# A helical minibinder against an anti-sigma-B factor antagonist

The surface this binder covers is a largely helical face of an anti-sigma-B factor antagonist from Pseudomonadota. Nonpolar side chains lie among polar and charged ones, with short loops between the helices. The binder is a three-helix miniprotein of 63 residues. Every structure and outcome here comes from a model, so experiments could tell a different story.

Target sequence: MDISLHEDGARCAVALAGALDIYAAESLRAALLDALSRHAALDLDLSGVDEIDSAGLQVLMAAKALAGAEGGELTMRGHSPAVLEVLELTRLQGYFGDPVVELGAAAREGN

Starting binder: SEYEERVKKFAKKFAKNLFKLKNTKEWRELVVKLLLEAIKEYGDEELYKIMKEVIEEIIKKYQ

The two are predicted to dock like this:
């Protein structure tokens, strides 16, 4: 899994690519916690996420909660088909509070 | 059902993975609470019941 950070003032854009799974979960958690220690707002780009399991989901949930507890925010965009499938199964779209975009089905909507 | 089986499989992995990451009991309890509250608000009663029962059973086994 590849994690790319681009700082833009108070915000940090975080692009994720590959599998968000048990093998990547510790690295992802460390990267997100470090980014939150230096930036109030994280914008996660999930368009490159081709696979996600429950360990990846746990990290995203915890990071979202931590951002809110510290007075910041964590937003997500570009939800891939793999991410959307997990969110639909678990009903977590509302928890993250972001617009949901199906990249595999996005051709119909232009996203 | 196929949906129910997918939910049970996911719930088992979710509970087991709580103990594979370096974390505290407080973090694990927070993550479980966040999941179940979101399902209760946005999902349905059957999904909530399945997720809660499976996750709590597995957590009890690991504690």
């Amino acid at each position: 899994m590849d994690i790319s950070l681009h700082e833009d003032g108070a915000r940090c854009a975080v692009a994720l690519a590959g599998a968000l799974d048990i093998y990547a979960a510790e690295s992802l958690r460390a990267a997100l916690l470090d980014a939150l220690s230096r930036h109030a707002a994280l914008d996660l780009d999930l368009s490159g996420v081709d696979e996600i399991d429950s360990a990846g989901l746990q990290v995203l949930m915890a990071a979202k909660a931590l951002a809110g507890a510290e007075g910041g925010e964590l937003t997500m965009r570009g939800h891939s088909p793999a991410v959307l499938e997990v969110l639909e199964l678990t009903r977590l779209q509302g928890y993250f509070g972001d617009p949901v975009v199906e990249l595999g089905a996005a051709a119909r909507e232009g996203n | 059902s196929e949906y129910e089986e997918r939910v049970k499989k996911f719930a088992k992995k979710f509970a087991k993975n709580l103990f594979k990451l370096k974390n505290t009991k407080e973090w694990r309890e927070l993550v479980v609470k966040l999941l179940l509250e979101a399902i209760k608000e946005y999902g349905d009663e059957e999904l909530y019941k399945i997720m809660k029962e499976v996750i709590e059973e597995i957590i009890k086994k690991y504690q």

Each variant is built on the best design so far, called the template, and compared with it. All edits are in the binder.

## The first two helices and the target's S54, A62 and L89

The first variant changes K to N at position 13 and L to F at position 30. K13 makes a backbone hydrogen bond with the target's S54, while L30 has no lasting target contact.

This design is predicted to bind much more tightly and becomes the template, carrying both edits forward. N13 keeps the backbone bond and adds another hydrogen bond to S54, and F30 rests against the target's A62 and L66. A short amide suits a nearby serine, and the ring probably covers nonpolar surface that leucine missed. Either edit could account for the gain.

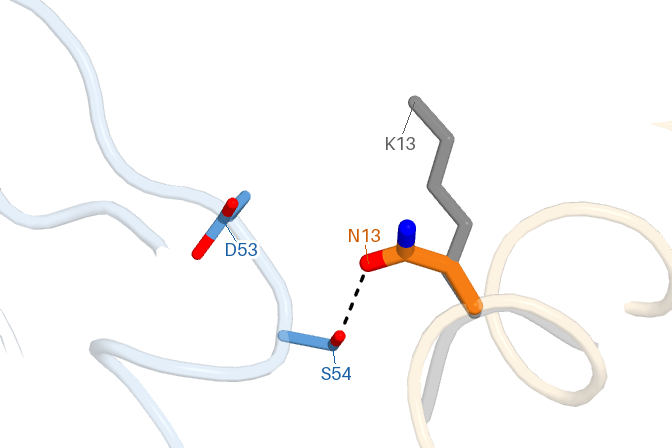
K to N at position 13 beside the target's D53 and S54, with the old side chain gray, the new one orange and target residues blue. These views use one predicted model apiece and draw its polar contacts as dashes; the text counts only contacts that most of the models share.

Next come R to I at position 6, F to T at position 10 and Y to F at position 42. R6 forms a salt bridge with the target's E85 and leans on L89. F10 sits among the target's S54, L57, V86, L89 and T90, and Y42 lies against its G94 and Y95.

The variant ranks far worse, and the model cannot place it reliably. Threonine is probably too small to fill the phenylalanine's hydrophobic site, though isoleucine also gives up the charge pairing.

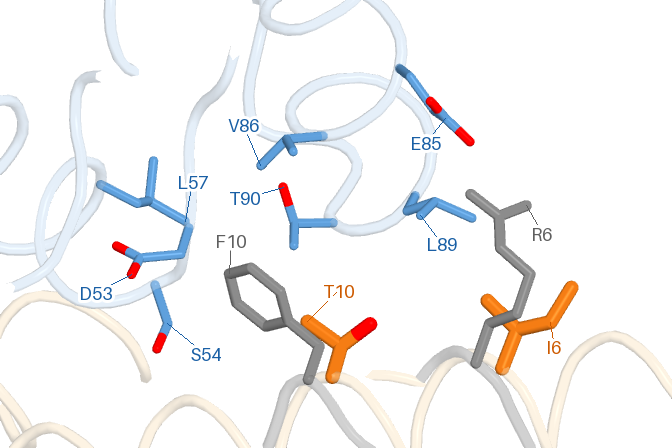
F to T at position 10 and R to I at position 6, with the target's S54, L57, E85, V86, L89 and T90.

Another variant returns N to K at position 13, with L to G at position 34 and A to G at position 38. N13 hydrogen-bonds to the target's S54, L34 touches its M61 and A65, and A38 meets its Y95.

The modelled interface deteriorates sharply. K13 finds no stable partner, and the glycines only graze the target's M61 and L92. Glycine removes packing surface and favors helix poorly, so the second helix may suffer on both counts.

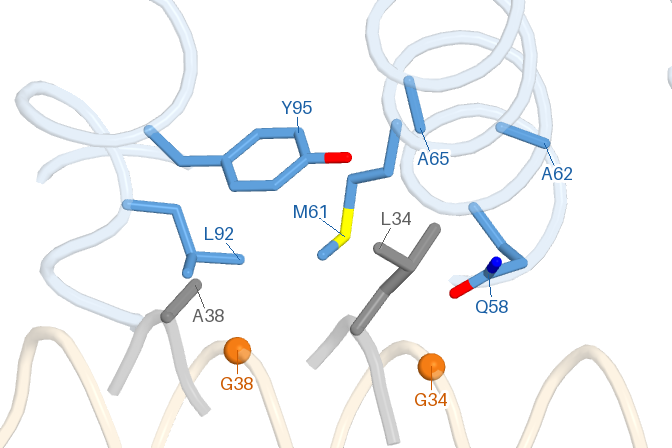
L to G at position 34 and A to G at position 38, near the target's M61, A62, A65, L92 and Y95.

## The loops and their neighboring helices

The edits here are K to T at position 22, Y to A at position 42 and L to F at position 47. The binder's K22 makes a backbone hydrogen bond with the target's E26. Y42 covers the target's G94 and Y95, and L47 lies on its T90 and R91.

By the model, this variant is far less likely to bind. T22 loses its contact and A42 merely brushes the target's R91, while F47 keeps the leucine's partners. Removing the tyrosine ring is a plausible cause, although a bulkier residue at 47 could also fit badly.

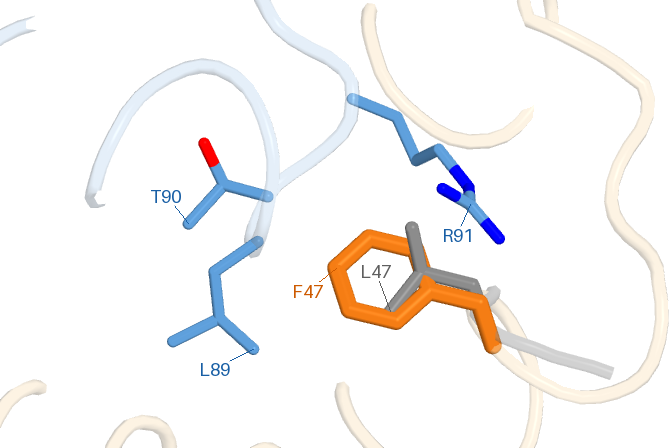
L to F at position 47 beside the target's L89, T90 and R91.

The next combination is R to E at position 6, L to G at position 21 and W to E at position 27. R6 pairs with the target's E85, L21 touches its I22 and A25, and W27 lies against its R29 and A62.

Together these edits are predicted to be harmful. E6 has only a faint contact with the target's L89, G21 and E27 hold none, and the binder's F30 leaves A62. Replacing the partner of E85 with another acid is a likely cost.

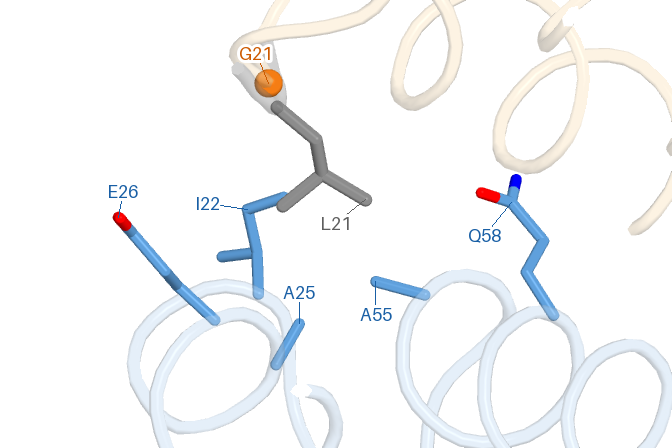
L to G at position 21, with the target's I22, A25, E26, A55 and Q58.

Now N goes to D at position 17, L to F at position 21 and L to G at position 34. N17 hydrogen-bonds to the target's S54 and touches I22 and A55. L21 meets the target's I22 and A25, and L34 its M61 and A65.

The variant ranks worse. D17 keeps the asparagine's contacts but brings a negative charge close to the target's D53, and the binder's N13 loses a hydrogen bond to S54. F21 extends to the target's E26, while G34 scarcely reaches M61. Repulsion and lost packing may both contribute.

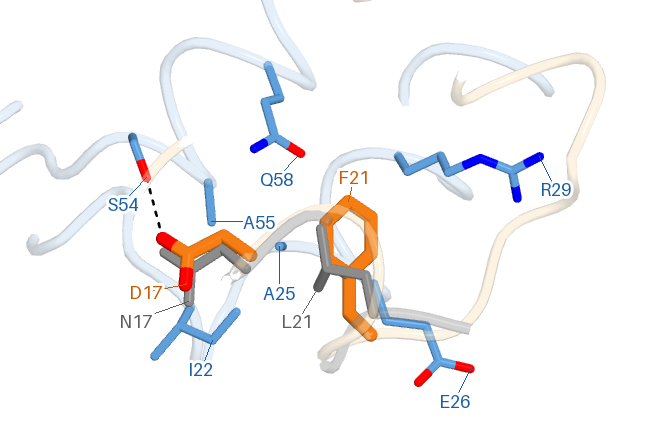
N to D at position 17 and L to F at position 21, near the target's I22, A25, E26, S54 and A55.

The following variant has F to W at position 14, L to R at position 21 and L to M at position 34. F14 contacts the target's S54 and Q58 through packing and backbone hydrogen bonds. L21 and L34 have the same partners as above.

It is predicted to bind more weakly. Of the target's residues, W14 retains only S54, R21 only I22 and M34 only M61. The binder's N13 also loses its backbone bond to S54, suggesting that the larger ring at 14 unsettles the first helix.

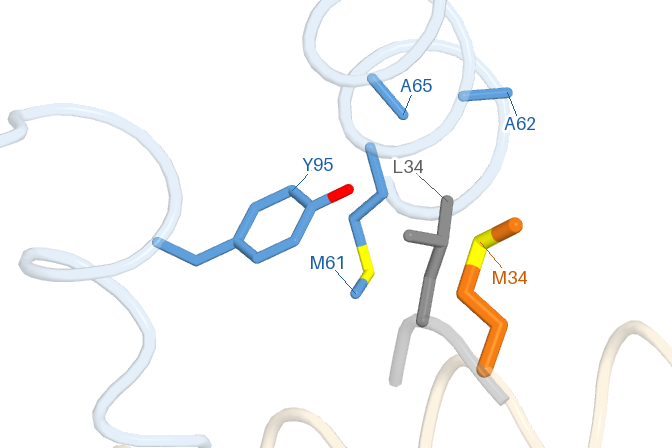
L to M at position 34, with the target's M61, A62, A65 and Y95.

Near the third helix, D changes to S at position 44 and L to T at position 47. D44 forms a salt bridge with the target's R91, and L47 rests on its T90 and R91.

The predicted harm is large. S44 hardly reaches R91, and T47 loses T90. Threonine offers less nonpolar surface than leucine and is less suited to a helix, which may explain the decline, though the two edits are not separated here.

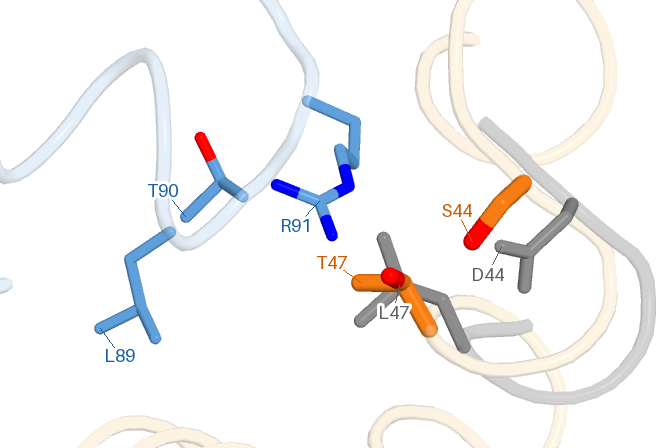
L to T at position 47 and D to S at position 44, beside the target's L89, T90 and R91.

L to T at position 47 appears again, with D to I at position 44 and L to P at position 21. In the template, L47 and D44 share the target's R91, and L21 touches its I22 and A25.

The result ranks far worse, with no dependable binding arrangement. The threonine may again be costly, while proline constrains one loop and isoleucine puts a greasy side chain in the other.

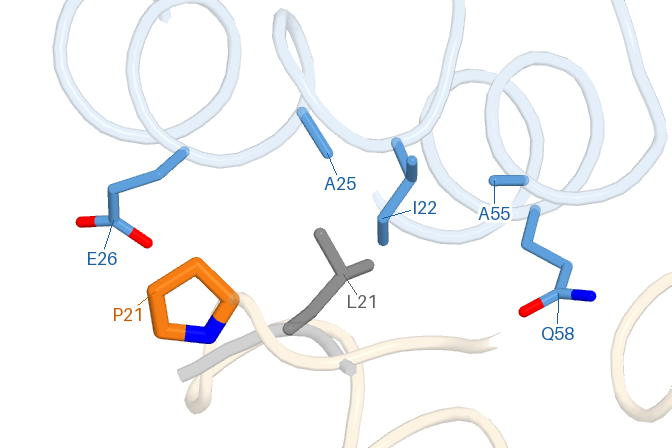
L to P at position 21, near the target's I22, A25, E26, A55 and Q58.

## From the first helix to the target's I22 and R29

This variant takes F to Q at position 10, N to M at position 17 and L to S at position 21. F10 occupies the site around the target's L57, V86 and L89. N17 hydrogen-bonds to the target's S54, and L21 contacts its I22 and A25.

Binding becomes much less likely in the model, which settles on no trustworthy placement. Glutamine puts a polar amide into a mostly hydrophobic site, and methionine cannot reproduce asparagine's hydrogen bonding. Both variants that replace F10 behave this way, although neither changes it alone.

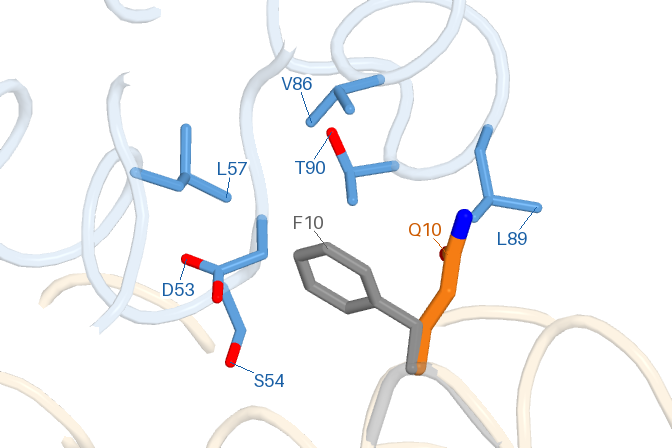
F to Q at position 10, laid onto the earlier design's pose, with the target's S54, L57, V86, L89 and T90.

The next pair is K to R at position 20 and W to E at position 27. K20 touches the target's I22, and W27 its R29 and A62.

These edits are predicted to be harmless, ranking about level with the template, which stays. R20 keeps I22, E27 forms a salt bridge with R29, and the binder's F30 slips off A62. The charge pair may compensate for lost packing. This also suggests that E27 alone does not explain the earlier decline alongside E6 and G21.

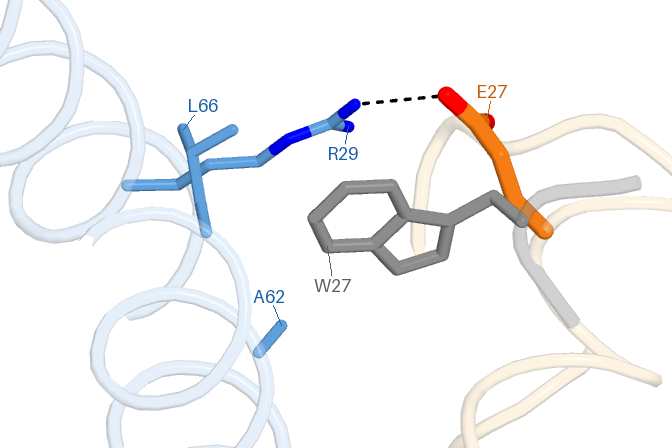
W to E at position 27, with the target's R29, A62 and L66.

K to R at position 20 is now joined by A to G at position 15 and L to A at position 21. A15 has no persistent target contact, K20 meets the target's I22, and L21 its I22 and A25.

The modelled interface improves, and this becomes the template with all three edits. G15 still has no partner, R20 keeps I22, and A21 only skims the target's I22, E26 and R29. Elsewhere, the binder's N13 gains a hydrogen bond to the backbone of S54, and its N23 gains one to R29. Smaller side chains may let this region settle differently, but no single edit can be credited.

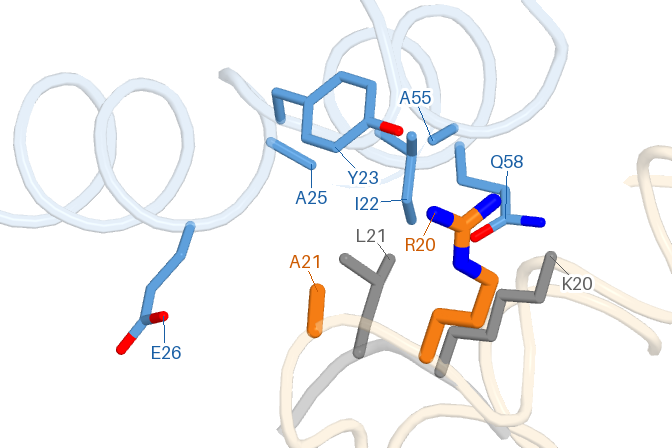
L to A at position 21 and K to R at position 20, near the target's I22, Y23, A25 and E26.

## The target's Q58 and R91

On this template, L changes to F at position 18 and D to E at position 44. L18 lightly touches the target's Q58, and D44 pairs with its R91.

The variant ranks far worse and cannot be positioned with confidence. The old contacts do not explain so large an effect, since glutamate preserves the charge. Crowding by the new ring is one possibility.

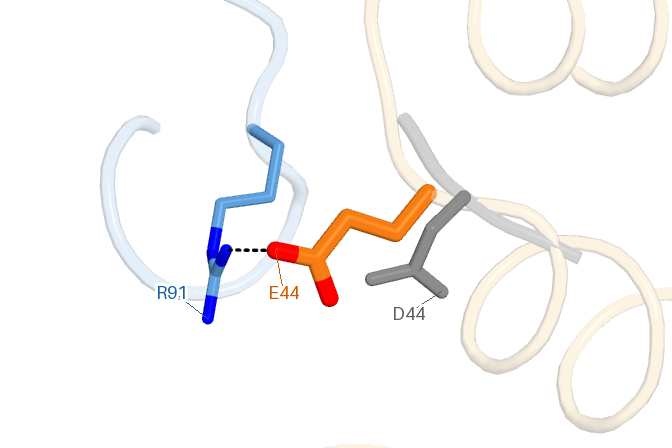
D to E at position 44 beside the target's R91.

W to E at position 27 returns, with A to R at position 38 and E to R at position 57. W27 now touches the target's R29, Q58, V59 and A62, and A38 meets its Y95. The binder's E57 has no regular target contact.

Predicted binding is weaker. E27 pairs with the target's R29 and keeps A62, R38 reaches its L92 and Y95, and R57 remains unengaged. The binder's Y3 and V7 both lose the target's L89, so the long arginine at 38 may be shifting the binder.

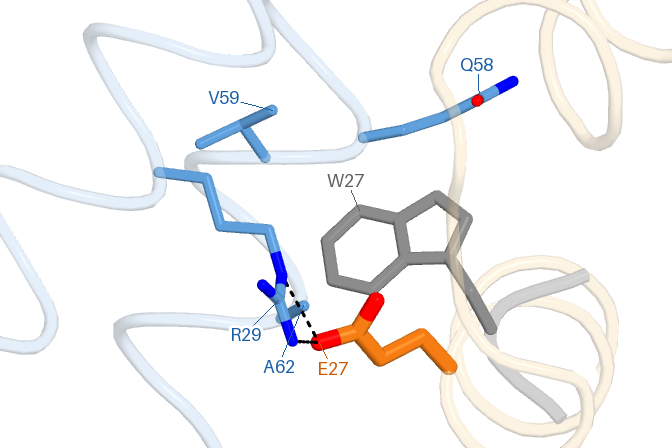
W to E at position 27, with the target's R29, Q58, V59 and A62.

Another variant combines W to E at position 27, E to K at position 41 and D to S at position 44. W27 spans the target's R29, Q58, V59 and A62, E41 has no consistent partner, and D44 pairs with the target's R91.

The ranking is essentially unchanged, and the template stays. E27 again bridges to R29, while K41 and S44 hold no target contact. The binder's N23 loses R29, and its F30 moves from A62 to A65. The salt bridge at 44 seems dispensable here, which points toward T47 as the larger problem when it accompanied S44.

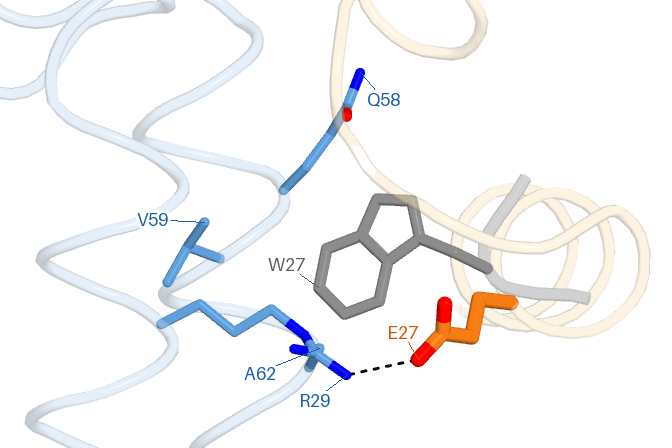
W to E at position 27, shown among the target's R29, Q58, V59 and A62.

The edits now are V to S at position 31 and L to W at position 47. V31 rests against the target's Q58, and L47 against its T90 and R91.

This variant is predicted to bind much more weakly. S31 hydrogen-bonds to Q58, and W47 to the backbone of T90, but W47 loses R91. The binder's N13, F14 and N23 also lose hydrogen bonds to the target's S54, Q58 and R29, respectively. The new bonds apparently do not make up for a disturbed fit.

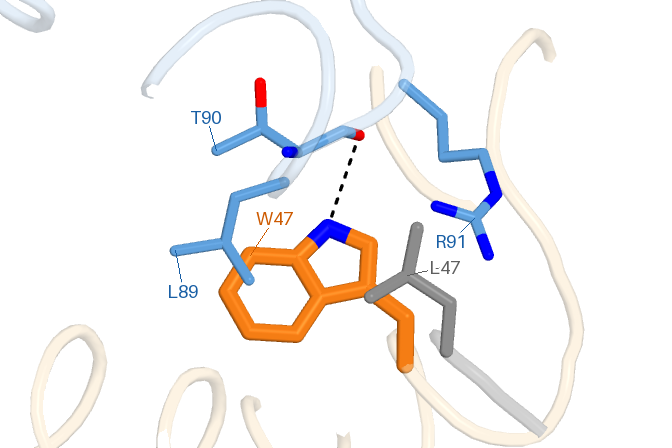
L to W at position 47 beside the target's L89, T90 and R91.

## The whole interface

The best design carries N13, G15, R20, A21 and F30. It ranks far better than the start, and its predicted interface is confident.

Final binder: SEYEERVKKFAKNFGKNLFRAKNTKEWREFVVKLLLEAIKEYGDEELYKIMKEVIEEIIKKYQ

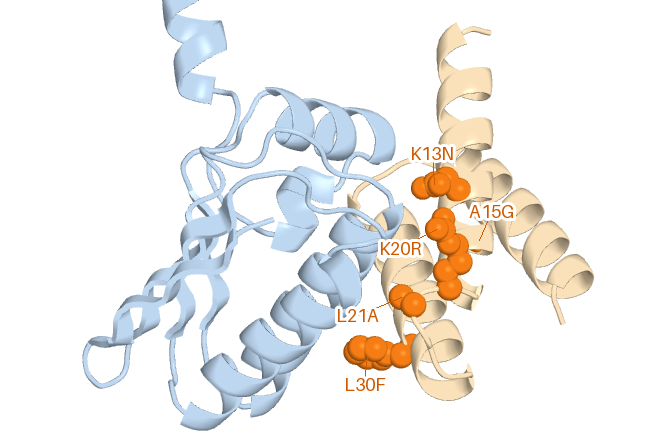
The final complex, with the target pale blue, the binder pale orange and side chains that differ from the start as orange spheres.

The predictions favor a hydrophobic anchor, F10, among the target's L57, V86, L89 and T90, with R6 nearby to pair with the target's E85. Around the target's S54 and Q58, they favor neutral amides at binder positions 13 and 17 and phenylalanine at 14. On the second helix, F30, V31, L34, A38 and Y42 cover the target from Q58 through A65 and across to Y95. Leucine is the preferred fit at 47, where smaller and larger replacements all appear in much poorer variants.

There is more freedom at 27, where tryptophan or glutamate can meet the target's R29, and at 21 and 44, which can accept alanine and serine, respectively. The predictions argue against polar residues at 10, acids facing the target's D53 or E85, glycine at 34 or 38, and extra bulk at 14, 18 or 38. Because every variant combines edits, these preferences remain inferences.